# Antibody recognition of a MerR-family transcriptional regulator

The target is a MerR-family transcriptional regulator from Bacillales.

Target sequence: MSKDYTINEAAKILGVHKDTIKYWEERNLIPRARRSIKNSPRHSYRIYNVDEIRAIAKIRGIYDVELDAAIHNFHIWERK

Starting antibody Fv, numbered sequentially along each chain: VH: QVQLVQSGAEVKKPGASVKVSCKASGYTFTTSAMNWVRQATGQGLEWMGWINPGRDKTGYAQKFQGRVTMTRNTSISTAYMELSSLRSEDTAVYYCARHYSLNVPTGLGYWGQGTTVTVSS VL: QSVLTQPPSVSAAPGQKVTISCSGSSSNIGGFAVSWYQQLPGTAPKLLIYQNNKRPSGIPDRFSGSKSGTSATLGITGLQTGDEADYYCGTLALDPKSDDVFGGGTKLTVL

Structure prediction before any mutation:
Amino acid sequence: MSKDYTINEAAKILGVHKDTIKYWEERNLIPRARRSIKNSPRHSYRIYNVDEIRAIAKIRGIYDVELDAAIHNFHIWERK
Amino acid sequence: QVQLVQSGAEVKKPGASVKVSCKASGYTFTTSAMNWVRQATGQGLEWMGWINPGRDKTGYAQKFQGRVTMTRNTSISTAYMELSSLRSEDTAVYYCARHYSLNVPTGLGYWGQGTTVTVSS
Amino acid sequence: QSVLTQPPSVSAAPGQKVTISCSGSSSNIGGFAVSWYQQLPGTAPKLLIYQNNKRPSGIPDRFSGSKSGTSATLGITGLQTGDEADYYCGTLALDPKSDDVFGGGTKLTVL
Repeated sequence: MSKDYTINEAAKILGVHKDTIKYWEERNLIPRARRSIKNSPRHSYRIYNVDEIRAIAKIRGIYDVELDAAIHNFHIWERK
Repeated sequence: QVQLVQSGAEVKKPGASVKVSCKASGYTFTTSAMNWVRQATGQGLEWMGWINPGRDKTGYAQKFQGRVTMTRNTSISTAYMELSSLRSEDTAVYYCARHYSLNVPTGLGYWGQGTTVTVSS
Repeated sequence: QSVLTQPPSVSAAPGQKVTISCSGSSSNIGGFAVSWYQQLPGTAPKLLIYQNNKRPSGIPDRFSGSKSGTSATLGITGLQTGDEADYYCGTLALDPKSDDVFGGGTKLTVL
């Protein structure tokens, strides 16, 4: 069961600014993000699942244990 | 097999420009950014910038802003780096390089053979 | 002056082990995966280590890498005369307005 995250949410989990993720995409360091089509294709936004966030985390050299903790903490914070 | 083959050595006078080419083979040219790195004699490696050949997007190191232009011709899988207003300090070997993995950032795993540029009066 | 600091030189005898350090900050080593490069005299650099501790195909396991905080270390065991080279660390910048960086390089002499 996979949740999709926005670029703002992925950036928070990864501990970087969203413009850093866009910059990496422009450099072909990471794949172009999948897009959510909500009412209009012209207003789509980037989405990421956990596996895509794990792949991006390798730029930071973040181990899976640290990333799993960051994802867990993100969900705890969201419940508030 | 990924291969990056660069143009030959150049001798230039101060104030001139130089354009170095880097022909890529063994992968889809538009799927990975090409980086440029230089090295003066007896000195370390200096990153100059990148070009995304699929989107024709570039980013330049701060030191080279205003003097460097990176371009490409996708029909012949070739990247170019042009450095203008040359000075003696620009004497160096210029390399093109690509990250080891496609779409997973790593380090520069594939390097051209280098192009020596000599700037002398 | 490099953002990433390496010792200018190290030396050791054949068969011994050597380590080469790379010191940076939270904006580079602390935030991004580290790579290591070998440059034999007169040749282009060659990637030895990526993502802190991984080896590309063809790199023997006597080359190893690690990272702790804002420092990274390249380890070379079973030194051979063919390992005599310059070694560079490198990393991406965290800030998209900053440059990618290399260390200043370390000359390894095998005596």

All structures and binding outcomes here are computed predictions, with no measured affinities behind them.

## Step 1. Light L92W

Light L92W is predicted to bind more weakly than the starting design, which serves as the reference. The leucine rests against target L29, whereas the tryptophan variant cannot be placed reliably on the target. The indole may be too large for this CDR-L3 site.

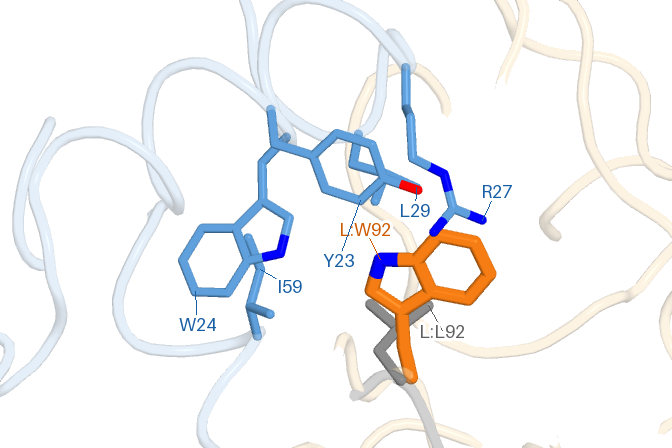
Light L92W overlaid on the reference pose near target Y23, W24, R27, L29 and I59, with the old side chain gray, the new one orange and target residues blue. Throughout, dashed lines are the polar contacts of just the one model drawn; the discussion ignores those that don't recur across predictions.

## Step 2. Light L94F

With light L94F, predicted binding is about the same. In CDR-L3, the leucine lies against target R60 and makes a backbone hydrogen bond to target T20. Phenylalanine meets target V16 instead, apparently an even exchange, and the reference keeps leucine.

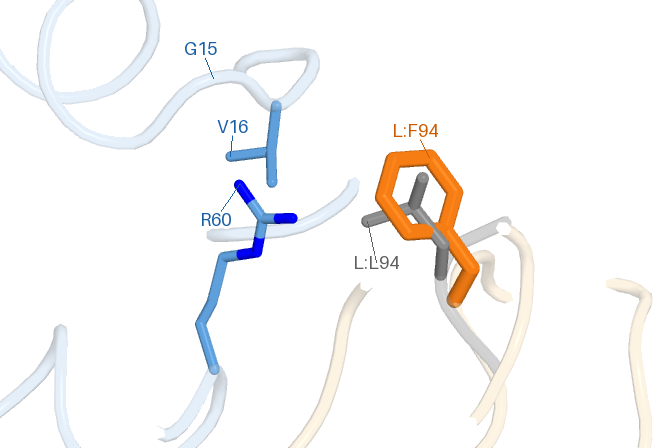
Light L94F with target G15, V16 and R60.

## Step 3. Heavy W50E

The mutation heavy W50E gives a design predicted to bind far more weakly. This CDR-H2 tryptophan hydrogen-bonds to target Y23 and covers Y23, E26 and R27 along a target helix. No dependable pose emerges with glutamate, which probably sacrifices that broad packing while bringing negative charge near target E26.

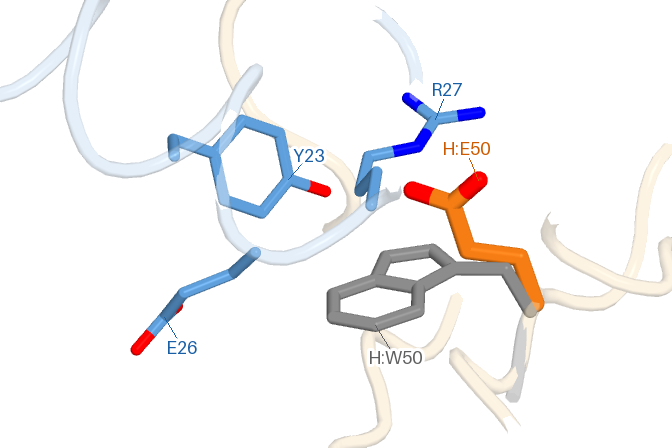
Heavy W50E overlaid on the reference pose beside target Y23, E26 and R27.

## Step 4. Heavy T31D

Heavy T31D leaves predicted binding essentially unchanged. The CDR-H1 threonine only grazes target N28, while aspartate makes a backbone hydrogen bond to it. The new bond may do little more than replace one to water, and the mutation is not retained.

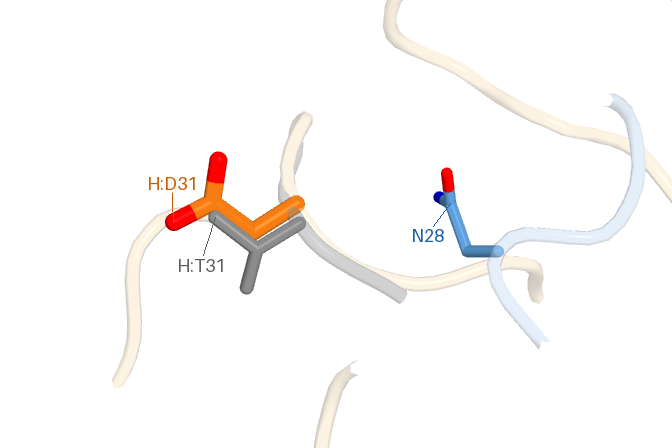
Heavy T31D beside target N28.

## Step 5. Heavy A33L

Much weaker binding is predicted for heavy A33L. The alanine's methyl group in CDR-H1 sits against target R27, and with leucine the complex has no well-defined arrangement. This suggests there is little room for a larger side chain beside the arginine.

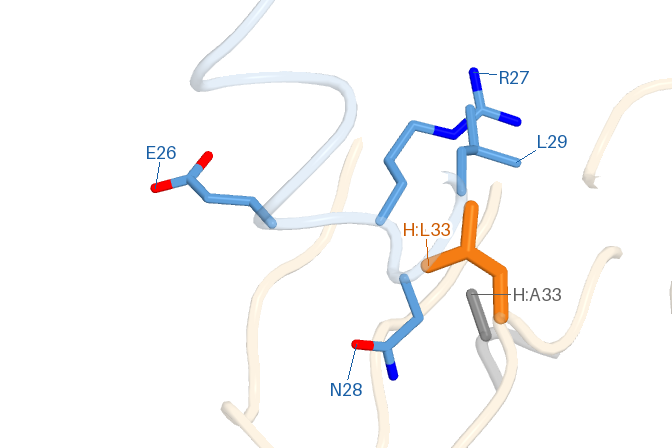
Heavy A33L superimposed on the reference pose, with target E26, R27, N28 and L29.

## Step 6. Light D100W

The light D100W variant is predicted to bind far more weakly. Aspartate in CDR-L3 forms a salt bridge with target R27. Tryptophan removes the complementary charge and adds bulk, either of which could explain why the variant lacks a credible pose.

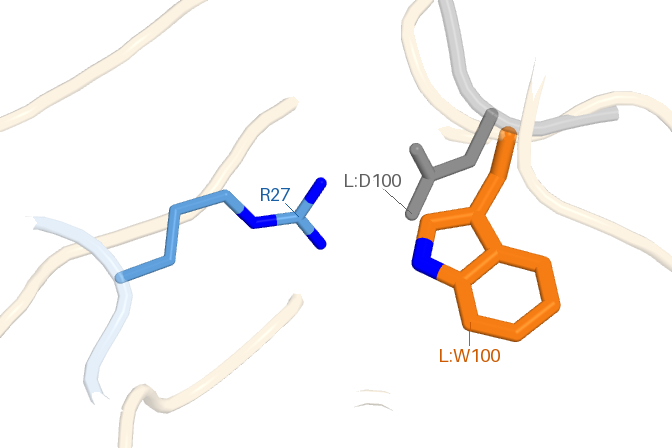
Light D100W overlaid on the reference pose next to target R27.

## Step 7. Heavy S32Y

Heavy S32Y is predicted to bind more tightly and becomes the reference. Serine and tyrosine both merely brush target N28, so direct contact does not explain the gain. Nearby, heavy T30 acquires a backbone hydrogen bond to target N28, suggesting that the ring helps position CDR-H1.

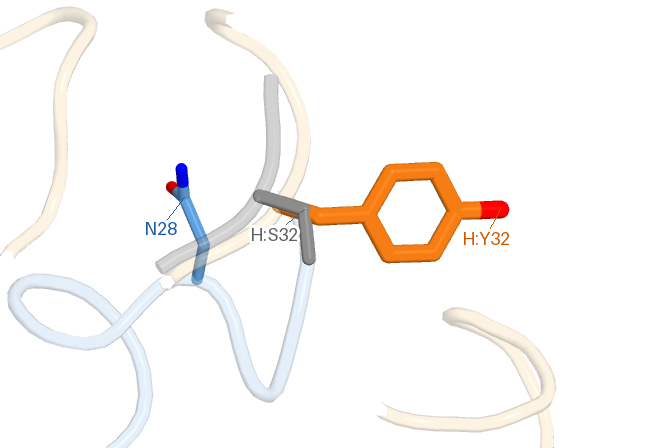
Heavy S32Y beside target N28.

## Step 8. Light F32N

Light F32N makes no appreciable difference to predicted binding and is not carried forward. The CDR-L1 phenylalanine packs against target W24, I59 and R60, which asparagine scarcely reaches. Heavy V104 also loses its packing on target K58. Backbone hydrogen bonds appear between light A33 and target R60 and between light L94 and target T20, perhaps offsetting the losses.

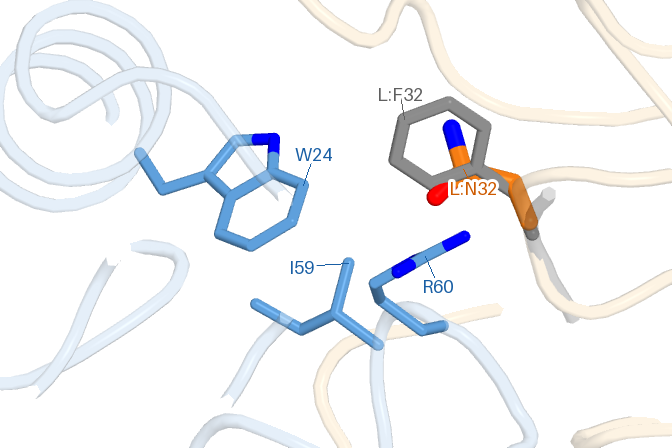
Light F32N with target W24, I59 and R60.

## Step 9. Heavy W50A

With heavy W50A, the antibody is predicted to bind far more weakly. Alanine can neither hydrogen-bond through its side chain to target Y23 nor span target Y23, E26 and R27, and no reliable complex results. Since a neutral replacement fares poorly as well as glutamate, loss of the indole is the likely common cause.

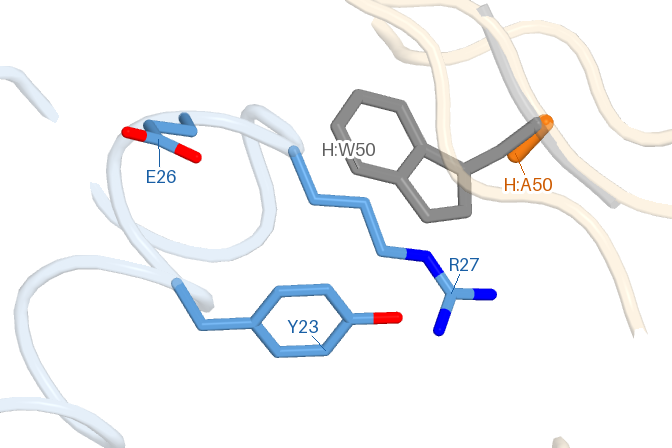
Heavy W50A superimposed on the reference pose near target Y23, E26 and R27.

## Step 10. Heavy N103Q and light A33E

Together, heavy N103Q and light A33E are predicted to weaken binding. In CDR-H3, asparagine skims target A55 and K58, while glutamine makes no lasting contact. Light A33 shares a backbone-to-backbone hydrogen bond with target I59, but glutamate lies against target G61 instead.

Heavy R55 gains a salt bridge to target E25. However, heavy H99 and T106 lose their packing on target L29 and I59, respectively, and light G31 loses its backbone hydrogen bond to target R60. These losses may outweigh the gain, though neither mutation can be blamed alone.

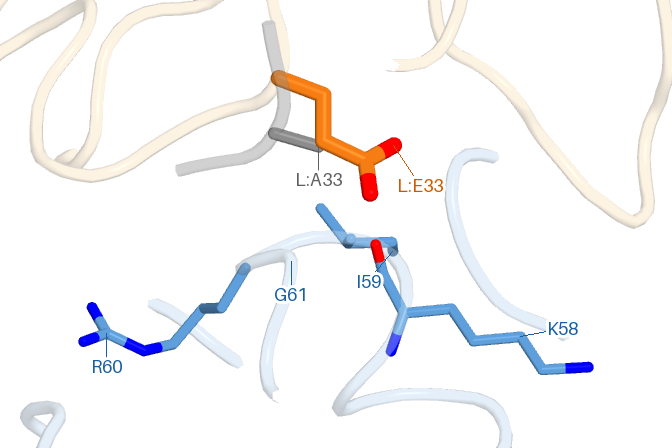
Light A33E with target K58, I59, R60 and G61.

## Step 11. Light Q51W

Light Q51W is predicted to bind more weakly. The CDR-L2 glutamine rests on target K58. Tryptophan keeps that contact, hydrogen-bonds to the lysine's backbone and reaches target G61 and Y63, while light L94 gains a backbone hydrogen bond to target T20.

The cost seems to fall elsewhere. Light N53 loses its hydrogen bond to target Y63, light F32 its packing on target R60, and heavy V104 its packing on target K58. A large ring may improve its own contacts while displacing others.

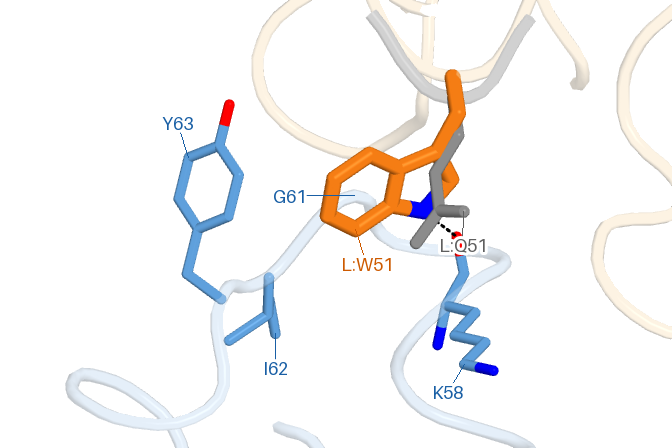
Light Q51W with target K58, G61, I62 and Y63.

## Step 12. Heavy R55Q and light A33D

The design carrying heavy R55Q and light A33D is predicted to bind far more weakly. Glutamine removes a positive charge close to target R32, which should ease repulsion, yet the variant has no trustworthy pose. Aspartate may disturb the backbone pairing of light A33 with target I59. That would fit step 10, but neither acidic replacement is tested alone.

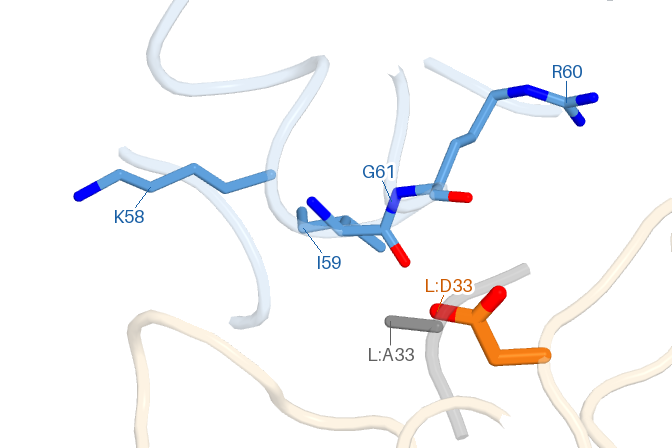
Light A33D with target K58, I59, R60 and G61.

## Step 13. Heavy N103D

Tighter binding is predicted for heavy N103D, which joins heavy S32Y in the reference. Asparagine makes glancing contact with target A55 and K58, and aspartate with K58 alone. Attraction to the lysine may help, although no salt bridge is seen. Backbone hydrogen bonds also form between light A33 and target R60 and between light A93 and target W24, while heavy V104 stops packing against target K58.

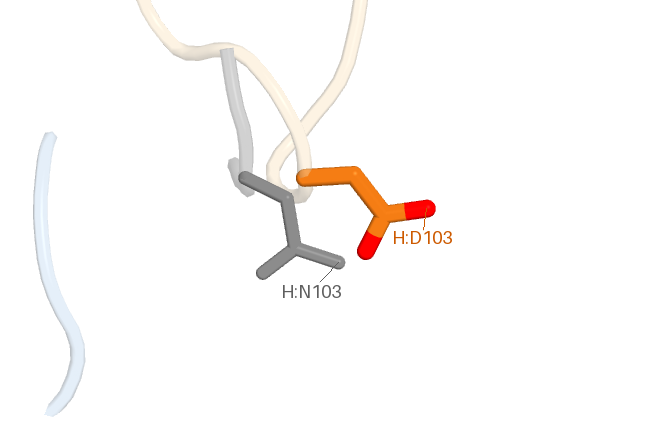
Heavy N103D, with no target residue near enough to be drawn.

## Step 14. Heavy V104S and light F32V

With heavy V104S and light F32V, the antibody is predicted to bind more tightly, and both mutations enter the reference. Heavy V104 only grazes target K58, and serine has no stable target contact. Light F32 lies against target W24 and R60, whereas valine keeps only W24.

Light L94 now packs against target W24 and makes a backbone hydrogen bond to target T20. Packing is lost between heavy A33 and target R27 and between heavy N52 and target N28, as is the backbone bond from light A33 to target R60. The smaller valine may let CDR-L3 settle closer, but the gain belongs to the pair.

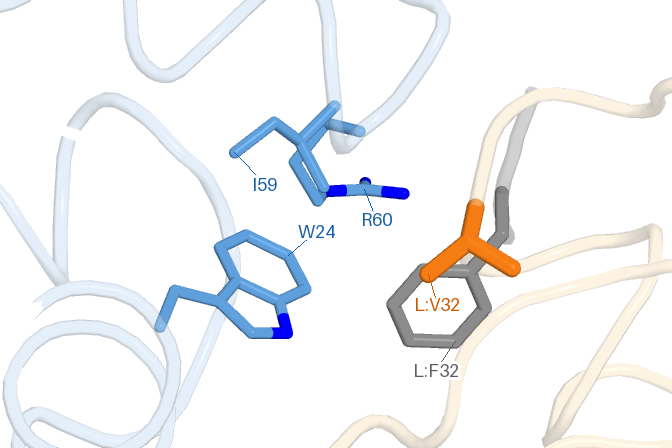
Light F32V with target W24, I59 and R60.

## Step 15. Light V32Y

Light V32Y is predicted to bind more weakly. Valine contacts target W24, while tyrosine also reaches target I59 and R60, and heavy A33 regains its packing on target R27. Yet target W24 loses both its backbone hydrogen bond with light A93 and its packing with light L94. In this reference, an aromatic ring appears to compete with CDR-L3 for space.

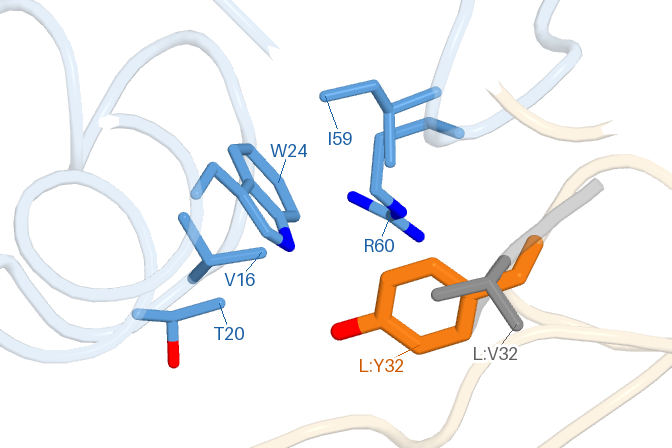
Light V32Y with target V16, T20, W24, I59 and R60.

## Step 16. Light Q51D

Predicted binding stays about level with light Q51D, so the reference retains glutamine. Its packing against target K58 gives way to faint aspartate contacts with target K58 and Y63. Attraction between opposite charges may compensate for the shorter reach.

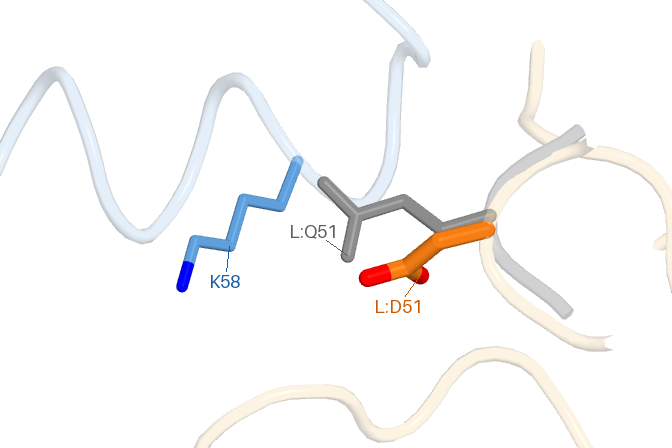
Light Q51D beside target K58.

## Step 17. Heavy N35F

Heavy N35F is predicted to bind far more weakly. The CDR-H1 asparagine hydrogen-bonds to target R27, whereas phenylalanine only brushes target R27 and L29. Heavy H99 also loses its packing on target L29. New packing of heavy N52 on target N28 and heavy K57 on target E26 does not compensate, probably because the arginine needs a compact polar partner.

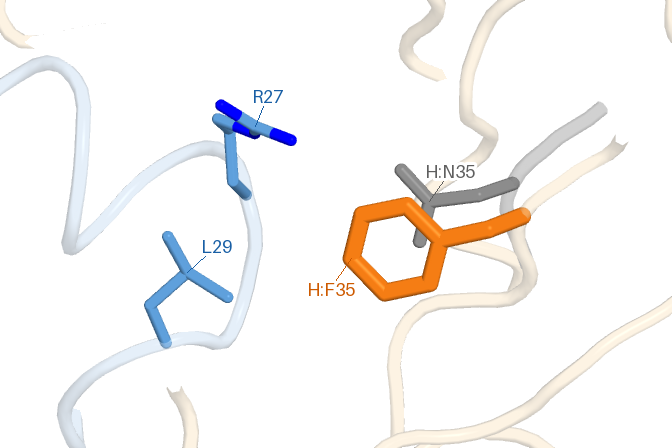
Heavy N35F with target R27 and L29.

## Step 18. Heavy W50Q and light D100E

Far weaker binding is predicted when heavy W50Q is combined with light D100E, and no convincing pose is found. Glutamine lacks the ring that covers target Y23, E26 and R27. Glutamate keeps the charge that pairs with target R27 but lengthens the side chain. Steps 3 and 9 suggest that losing tryptophan is enough, so tolerance of glutamate remains unknown.

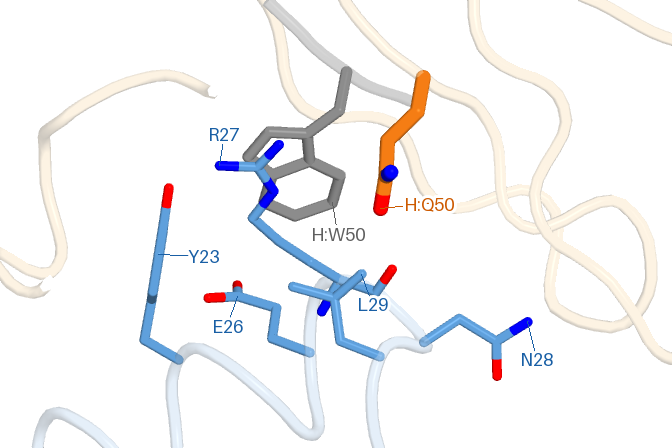
Heavy W50Q with target Y23, E26, R27, N28 and L29.

## What the predictions favor

The best design carries heavy S32Y, N103D and V104S with light F32V. It is predicted to bind far more tightly than the start, with moderate confidence in the modelled interface.

Final sequence: VH: QVQLVQSGAEVKKPGASVKVSCKASGYTFTTYAMNWVRQATGQGLEWMGWINPGRDKTGYAQKFQGRVTMTRNTSISTAYMELSSLRSEDTAVYYCARHYSLDSPTGLGYWGQGTTVTVSS VL: QSVLTQPPSVSAAPGQKVTISCSGSSSNIGGVAVSWYQQLPGTAPKLLIYQNNKRPSGIPDRFSGSKSGTSATLGITGLQTGDEADYYCGTLALDPKSDDVFGGGTKLTVL

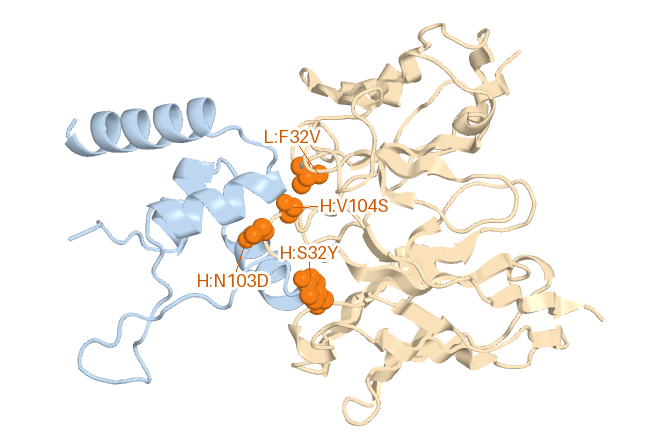
The final complex, with the target pale blue, the antibody pale orange and side chains that differ from the start as orange spheres.

The predictions favor a close fit around target R27: a broad indole at heavy W50, a small hydrogen-bonding amide at heavy N35, a negative charge at light D100 and a small side chain at heavy A33. Removing the indole or adding bulk at the other positions brings large predicted losses. Beside this core, leucine is preferred to tryptophan at light 92, and tyrosine to serine at heavy 32.

Near target W24, a compact valine at light 32 is favored over tyrosine, apparently leaving room for light A93 and L94. Along target K58 to Y63, the predictions favor aspartate at heavy 103 and glutamine or aspartate over tryptophan at light 51. Serine at heavy 104 and the avoidance of acids at light 33 are supported only by paired mutations. Throughout, the predictions discourage large side chains that gain contacts at the expense of neighboring hydrogen bonds.